Student: Which surface of the target, a site-specific integrase from Aerococcus, does this 63-residue minibinder cover?

Target sequence: MRPKAKNKKKYKSPSYNKAKLKSFFEIIKDEPLDTILTFRLFAYTGIRSGELLGLKWKDIDEEDQTLSVERSIGKSEKGSKVTTPKTESSIRTISLDRRTLDMLKNWRNEQRERFLKLGVNTNSSEQFIFTDIYNQHYGIDRNSRLLKQIKRKYDIPPIAIHSFRHTHCSLLFEAGVSMNDVKDRLGHASIKTTMDIYAHVTEESKDRTADKFAQFMEI

Starting binder: MNLDEAFEIVKRYLENPEFDAAEELYRRLGMDPDDADDLLDRIWNMSFIAGPSDDEIYEVLRQ

Predicted structure:
């Protein structure tokens, strides 16, 4: 039996590699902390755009170092509204690295100080993490608007908001995270949504298999 | 939702992945932002192995 030829279109990568992601954060390092945190969360958790906008402080567990996805911001007739996730797989808890958690804590202090000057109490666990000058959650266009502003100010490698989620997915597979763990972290209902990405990434890494095993064994 | 407009947005995304297709799906077609992210995940996944045909894109859009 003759093996089937793989006829794969070559598209520009919609995602960053490790070097480009590091460069992006170096480029934007002087932006406001909530702007930096927005892209940090996309890149280091892979959550959906509306899920980020719906985050509240009760979703962050400092002791367990986790972020829980419990709601999103969706469309309404008058703009945007808080919605519940549409599938069980979208409700999930994601582990956070220490630096992301520290950045969240620093932003919470800055948010508290900013609104205290305005006579607004933001201490409740129900407080949205990302809020406008009136302490209201943002509409769904906020993240794209931020990225457009970054693109106008800086020469960054090409990317769209959703591409940070793809970046997280690809880098998780390069780091050796299992398909099921990636699927669960991204909130996919079916492993099929991640299966071709996994096959692509692991095929590209075949040449280093012997080196990886030798490195793991490290005598 | 207008499937032909969604198809054109997805085709632009495939041709230029830095095109903000999720925003266009929301702004022009009223697609829920989480649904747009899920759609683009499926399209992106298909691009790694065989690439989607026009019919395959329409099939995803009908879901």
């Amino acid at each position: 039996m003759r093996p089937k030829a793989k006829n794969k279109k070559k598209y520009k990568s919609p995602s960053y590699n490790k070097a480009k992601l590091k460069s992006f954060f170096e480029i934007i390092k002087d932006e406001p902390l909530d702007t930096i945190l927005t892209f940090r969360l996309f890149a280091y958790t892979g959550i959906r755009s509306g899920e980020l906008l719906g985050l509240k402080w009760k979703d962050i567990d400092e002791e367990d170092q986790t972020l829980s996805v419990e709601r999103s911001i969706g469309k309404s007739e008058k703009g945007s509204k808080v919605t519940t996730p549409k599938t069980e797989s979208s409700i999930r808890t994601i582990s956070l690295d220490r630096r992301t958690l520290d950045m969240l804590k620093n932003w919470r202090n800055e948010q508290r100080e900013r609104f205290l000057k305005l006579g607004v109490n933001t201490n409740s666990s129900e407080q949205f993490i990302f809020t406008d000058i009136y302490n209201q959650h943002y509409g769904i266009d906020r993240n794209s608007r931020l990225l457009k502003q970054i693109k106008r100010k800086y020469d960054i490698p090409p990317i769209a908001i959703h591409s940070f989620r793809h970046t997280h997915c690809s880098l998780l597979f390069e780091a050796g995270v299992s398909m099921n763990d990636v699927k669960d972290r991204l909130g996919h209902a079916s492993i099929k949504t991640t299966m071709d990405i996994y096959a692509h990434v692991t095929e590209e890494s075949k040449d280093r298999t012997a080196d990886k095993f030798a490195q793991f064994m490290e005598i | 939702m207008n499937l032909d407009e969604a198809f054109e947005i997805v085709k632009r995304y495939l041709e230029n992945p830095e095109f903000d297709a999720a925003e266009e799906l929301y702004r022009r077609l009223g697609m829920d932002p989480d649904d747009a992210d899920d759609l683009l995940d499926r399209i992106w996944n298909m691009s790694f192995i065989a690439g989607p045909s026009d019919d395959e894109i329409y099939e995803v859009l009908r879901q």

Tutor: It covers a patch of helices and loops rich in basic residues and histidines, mainly with its third helix. Binder aspartates face target R48, K86, H162 and R165, while binder W44 lies against a less polar area. All structures and mutation effects here are inferred from computer predictions rather than measured. Each trial mutates the parent sequence, meaning the best binder so far.

Student: Binder Y13 hydrogen-bonds to target H166, and W44 rests against target P14, H166, C169 and I197. What is the binding consequence of Y13->N/W44->K?

Tutor: Greatly reduced binding is predicted, with no reliable placement of the binder. Losing two aromatic rings probably strips away important packing, though their effects cannot be separated.

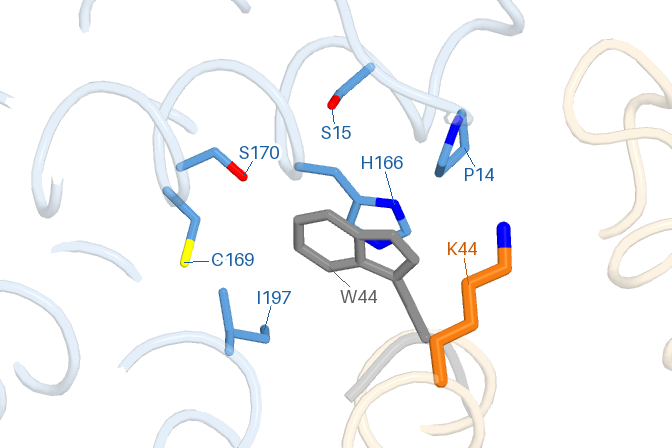
W44->K overlaid on the parent's pose near target P14, H166 and C169, with the old side chain gray, the new one orange and target residues blue. These views use one predicted model apiece and draw its polar contacts as dashes; only those that persist from model to model count as bonds in the text.

Student: Binder Y26 touches target K75 and I140, while D37 meets target R48 and hydrogen-bonds to S49 and H162. How does Y13->L/Y26->D/D37->T fare?

Tutor: It is predicted to fare far worse, and its position is uncertain. Leucine cannot make tyrosine's hydrogen bond, and threonine lacks the charge that seems to suit this basic site.

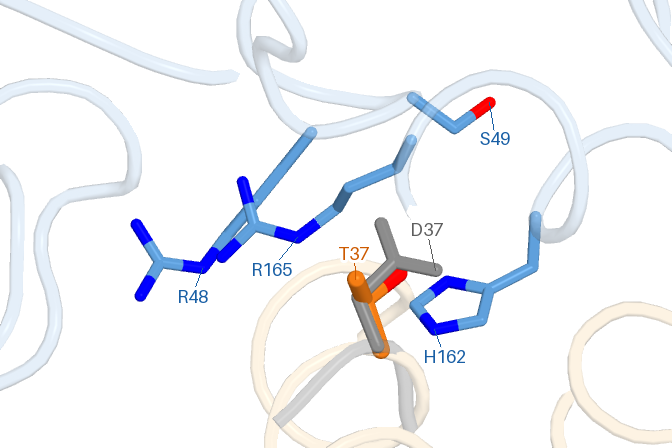
D37->T overlaid on the parent's pose near target R48, S49 and H162.

Student: Binder D35 forms a salt bridge with target K86, and L40 leans on target H162. Does D35->W/L40->Y/W44->I make the binder less sticky?

Tutor: Yes, much less sticky in the prediction, with no dependable docking. A lost charge pair, crowding near H162 and the missing tryptophan ring could each contribute.

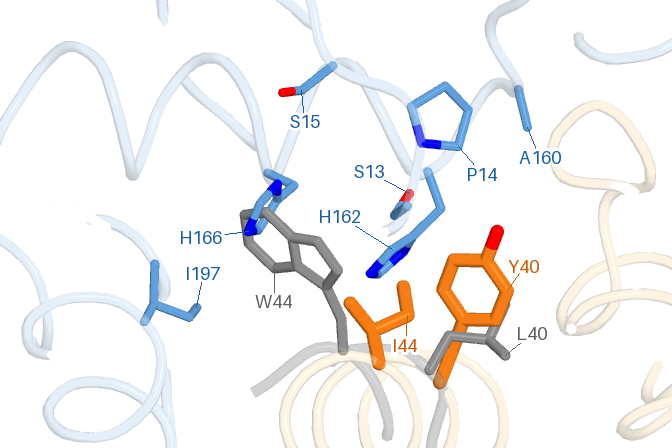
W44->I and L40->Y near target P14, H162 and H166.

Student: Binder L14 touches target Y11, and D38 pairs with target R48. Does L14->P/D37->E/D38->K hurt or help?

Tutor: It hurts predicted binding badly. E37 keeps aspartate's hydrogen bonds, but the binder shifts and K38 puts a positive charge beside R48. Proline may also distort the first helix.

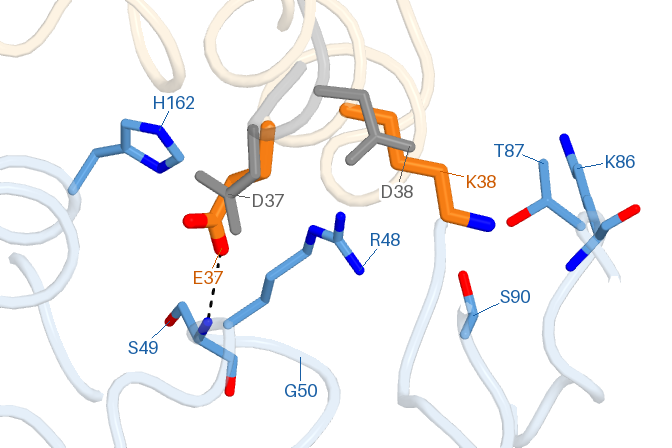
D37->E and D38->K near target R48, S49 and H162.

Student: Binder D34 hydrogen-bonds to target S72, R42 grazes target T193, and N45 bonds to the target backbone at K192, D196 and I197. Is binding lower or higher after D34->P/R42->A/N45->T?

Tutor: Lower, as modelled. The binder moves, with P34 against target K86 and T45 against I197. The lost hydrogen bonds or a proline in the third helix may be responsible.

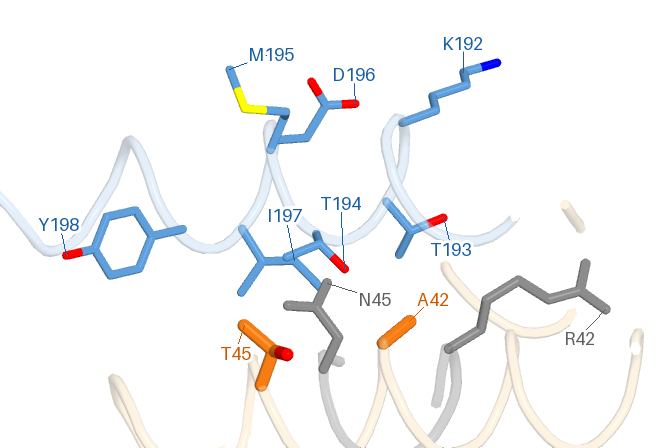
N45->T and R42->A near target T193, D196 and I197.

Student: Binder E18 lies on target P158 and I159, while G51 has no lasting contact. What does E18->A/N45->A/G51->I do to binding?

Tutor: Enhanced binding is predicted, and this becomes the parent sequence. A18 keeps the same neighbours, A45 rests on target T193 and I197, and I51 brushes target K9 and Y11. N45's hydrogen bonds appear dispensable, but the contacts do not clearly explain the gain.

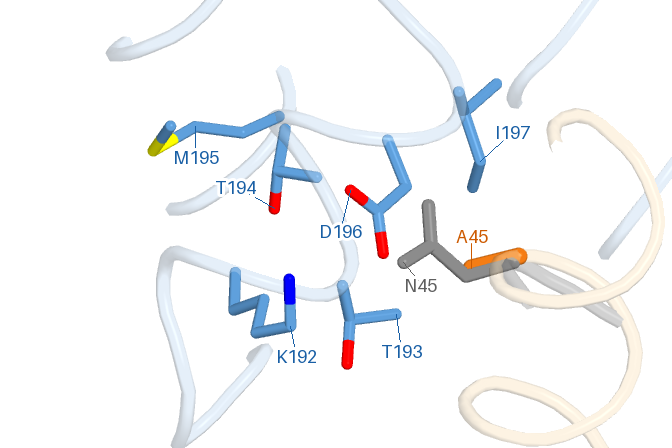
N45->A near target T193, D196 and I197.

Student: Binder D34 sits against target R48, near the like charge of E51, whereas V60 and L61 lie off the interface. How does D34->R/V60->A/L61->I compare?

Tutor: It fares about equally in the prediction, so the parent sequence stays. R34 hydrogen-bonds to target S90, but binder D37 and D41 lose bonds to target S49 and H188, perhaps cancelling any benefit.

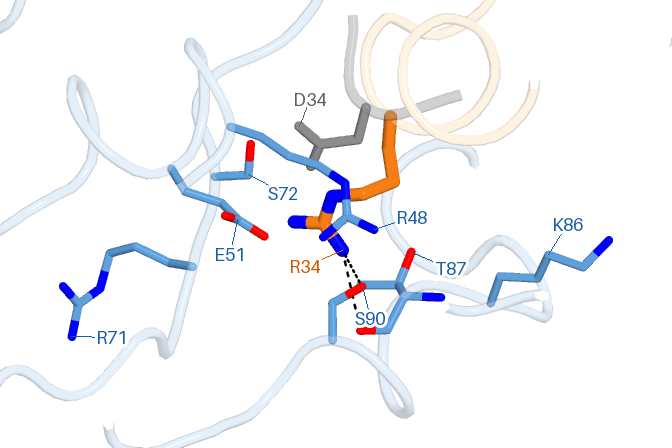
D34->R near target R48, E51 and S90.

Student: Binder G30 skims target K75, P33 sits on target G74 and I140, and F48 on target I197 and H200. Is G30->S/P33->F/F48->M less sticky?

Tutor: Yes, it is computed to be far less sticky. M48 still reaches H200, but F33 finds no steady partner, and the shifted binder loses Y13's bond to target H166. Compact proline may fit where phenylalanine cannot.

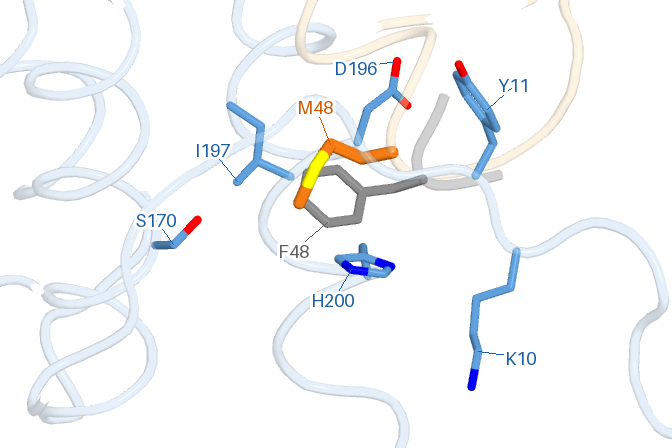
F48->M near target I197 and H200.

Student: Does L14->Y/D38->E/F48->Y, changing the residues that meet target Y11, R48 and I197 respectively, hurt or help?

Tutor: It hurts predicted binding. All three keep their partners, including the salt bridge, so the contacts leave this decline unexplained.

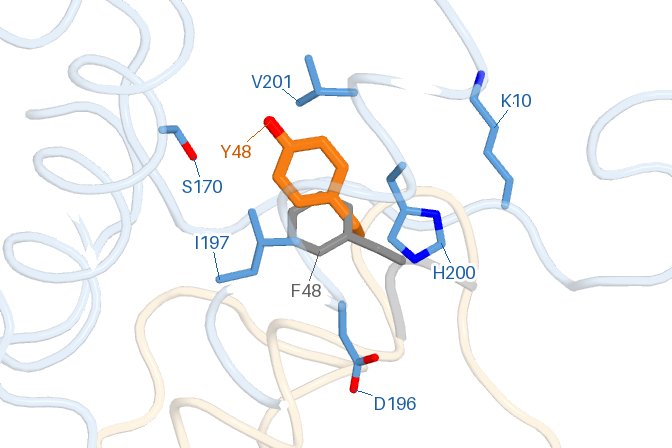
F48->Y near target I197 and H200.

Student: Binder Y26 now hydrogen-bonds to target K75 and I140, D34 to target S72, and F48 still covers target I197 and H200. Is binding lower or higher after Y26->R/D34->R/F48->L?

Tutor: Higher, by prediction, and all three mutations carry forward. In a shifted pose, R26 keeps I140 and forms a salt bridge with target D141. R34 bonds to target S90 and H188 despite the nearby positive R48, and L48 just reaches target F173. The new charge pair plausibly helps, though no mutation is isolated.

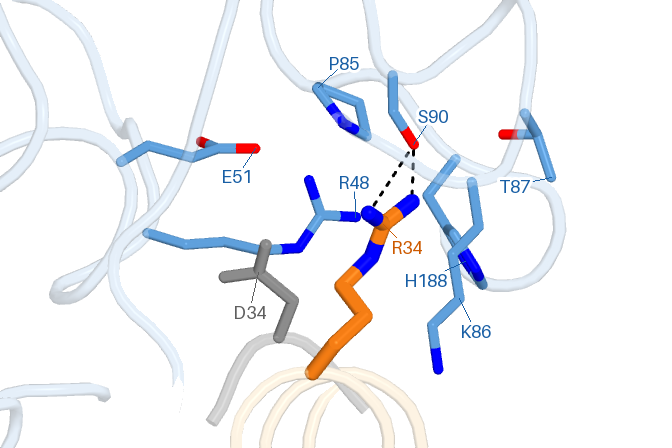
D34->R near target R48, S90 and H188.

Student: Binder R26 has that salt bridge, W44 contacts target P14, H166 and C169, and S53 has no regular partner. What follows for binding from R26->A/W44->Q/S53->W?

Tutor: Sharply reduced binding is expected, and no trustworthy pose emerges. Removing both the charge pair and the broad ring is the likely cause.

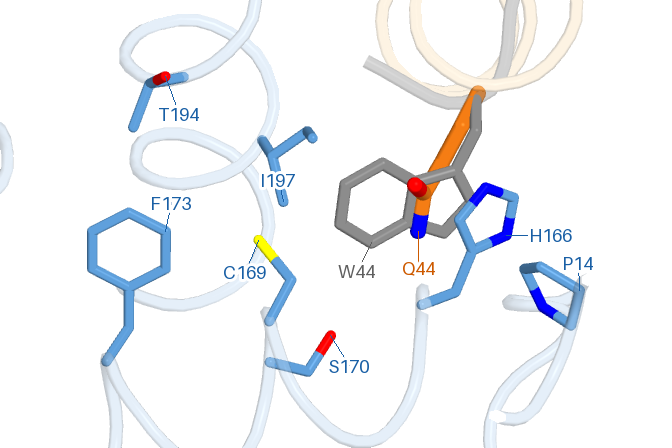
W44->Q near target P14, H166 and C169.

Student: Binder A22 grazes target H162. E23 pairs with target K148 but lies near acidic D141, and binder R27 is also near K148. How does A22->H/E23->N/R27->K fare?

Tutor: About equally, as modelled, so it is not kept. N23 gives up its salt bridge while K27 gains one with D141, possibly an even trade.

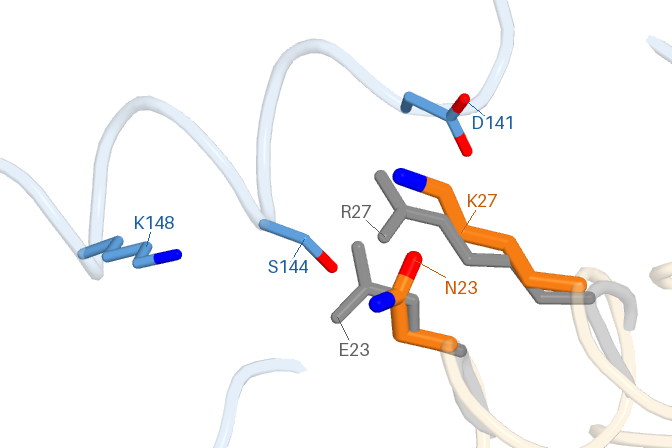
E23->N and R27->K near target D141, S144 and K148.

Student: Binder D32 pairs with target K86, D37 bonds to target H162, and R42 touches target S190. Does D32->N/D37->Y/R42->Y lessen stickiness?

Tutor: Yes, predicted stickiness drops steeply. The binder shifts, with Y37 against target R48, S49, H162 and R165, and Y42 on target P85. That packing apparently cannot replace the lost salt bridge and hydrogen bonds.

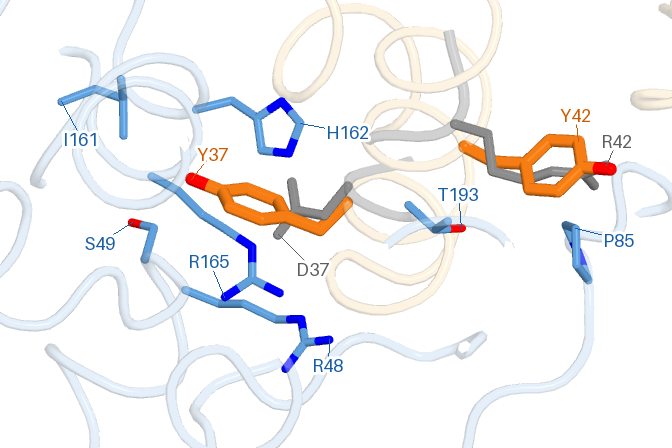
D37->Y and R42->Y near target R48, P85 and H162.

Student: Binder P17 nestles against target K12, P14 and P158, with a backbone bond to A160. Does P17->M/W44->I/S53->E hurt or help?

Tutor: It hurts computed binding severely, leaving the docking unresolved. Proline may hold its loop in shape, and isoleucine probably cannot span the surface that tryptophan covers.

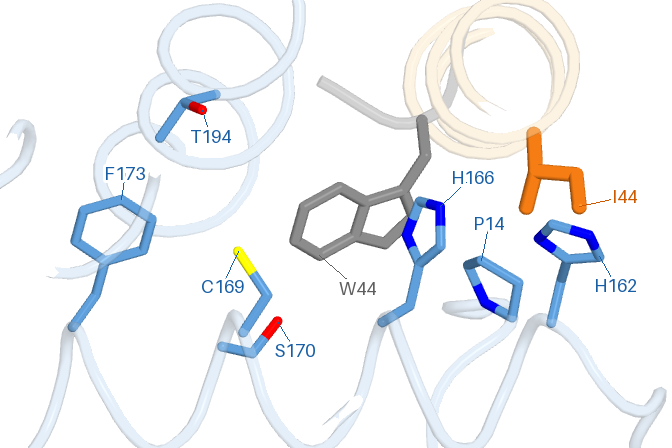
W44->I near target P14, H166 and C169.

Student: Binder I49 touches target I197, while R34 and D37 bond to target S90, H188 and H162. Is binding lower or higher with R34->V/D37->L/I49->R?

Tutor: Far lower in the prediction, with no convincing pose. The chemistry looks mismatched: nonpolar side chains replace hydrogen-bonding ones, and a charge replaces a hydrophobic contact.

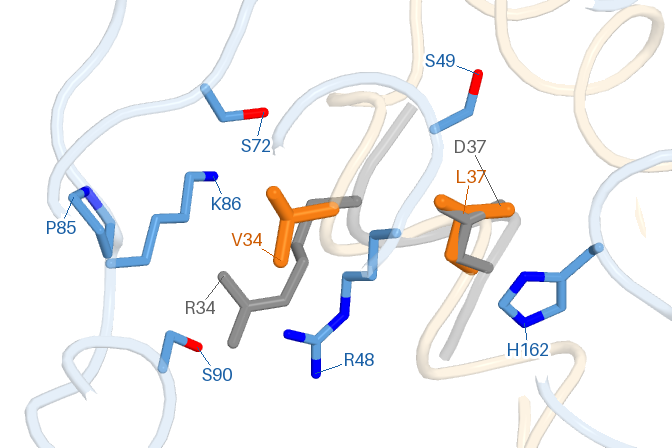
R34->V and D37->L near target R48, S90 and H162.

Student: Next to binder W44, A45 rests on target T194, and S47 hydrogen-bonds to target Y11. How would you sum up W44->F/A45->F/S47->I?

Tutor: Predicted binding is greatly reduced. F44 keeps target H166 and C169 but loses P14, and I47 leaves Y11. F45 reaches target residues including F173, M179 and L186, yet that added packing seemingly fails to compensate, or itself crowds the site.

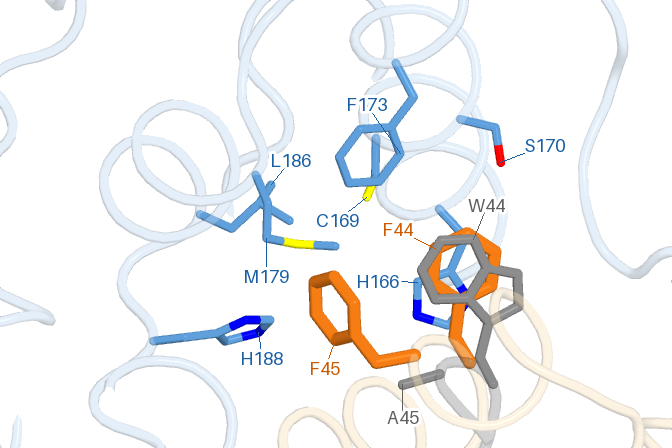
W44->F and A45->F near target H166, C169 and F173.

Student: Binder A18 touches target P158 and bonds through its backbone to K151, while I51 lies on target K9 and Y11. How does A18->S/I51->G fare?

Tutor: About equally, by prediction, and the parent sequence stands. The pose shifts, S18 adds a bond to K151, and G51 makes only faint contact. Either the changes offset each other or neither matters much.

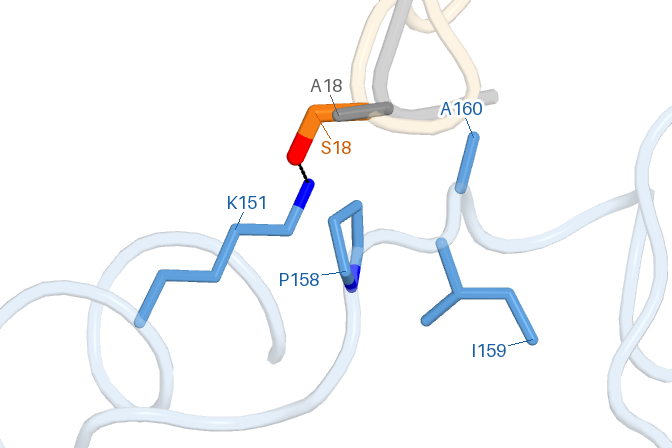
A18->S near target K151 and P158.

Student: Binder L3 and N16 have no steady contact with the target. Does L3->E/N16->D make it less sticky?

Tutor: No, it is predicted to become stickier, and both mutations are kept. Neither new residue engages the target, though binder L14 gains a backbone bond with target K12. Extra negative charge may suit this basic target, or D16 may settle its loop, but both ideas are tentative.

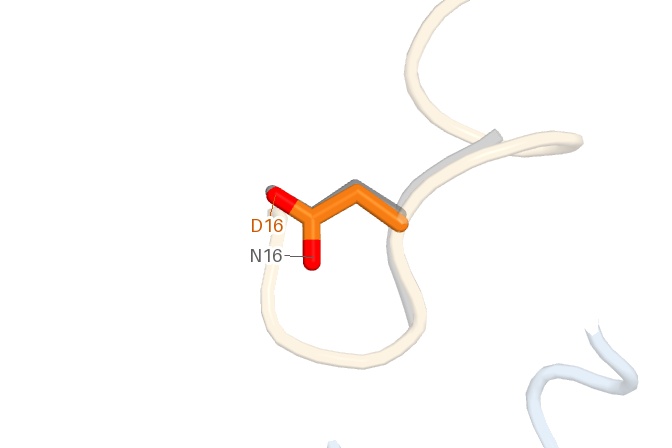
N16->D, with no target residue close enough to show.

Student: Which design is best overall?

Tutor: That one, predicted to bind far better than the start. It carries L3->E/N16->D/E18->A/Y26->R/D34->R/N45->A/F48->L/G51->I.

Final binder: MNEDEAFEIVKRYLEDPAFDAAEELRRRLGMDPRDADDLLDRIWAMSLIAIPSDDEIYEVLRQ

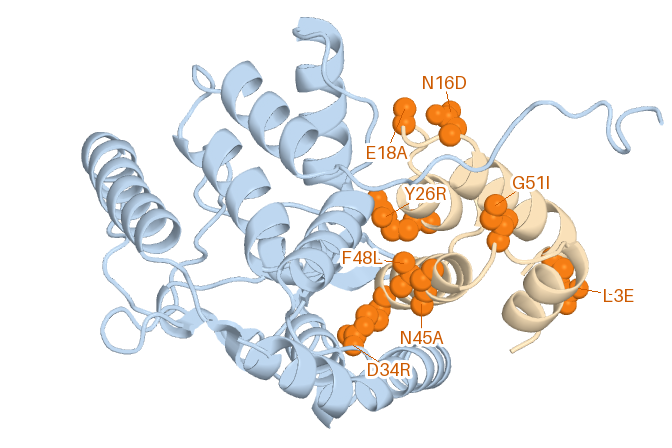
The final complex, with the target pale blue, the binder pale orange and side chains that differ from the start as orange spheres.

Student: What does this target want from a binder?

Tutor: The predictions favor an acidic third helix, with D37 bonding to target H162, D38 pairing with target R48, and D41 meeting target H162, H166 and R165. They also favor tryptophan at 44, against target P14, H166 and C169. Every variant replacing D37 or W44 fares far worse, although each carries other mutations too.

Around that centre, the favored binder keeps Y13 and S47 for hydrogen bonds, prolines at 17 and 33 for packing, and D32 opposite target K86. It has arginine at 26 and 34, reaching target D141 and S90, a small residue at 45, and aliphatic side chains at 48 and 49 against target Y198.

The predictions argue against losing the central acids or shrinking W44 and, less certainly, against new prolines in helices or bulky rings at 33 and 45.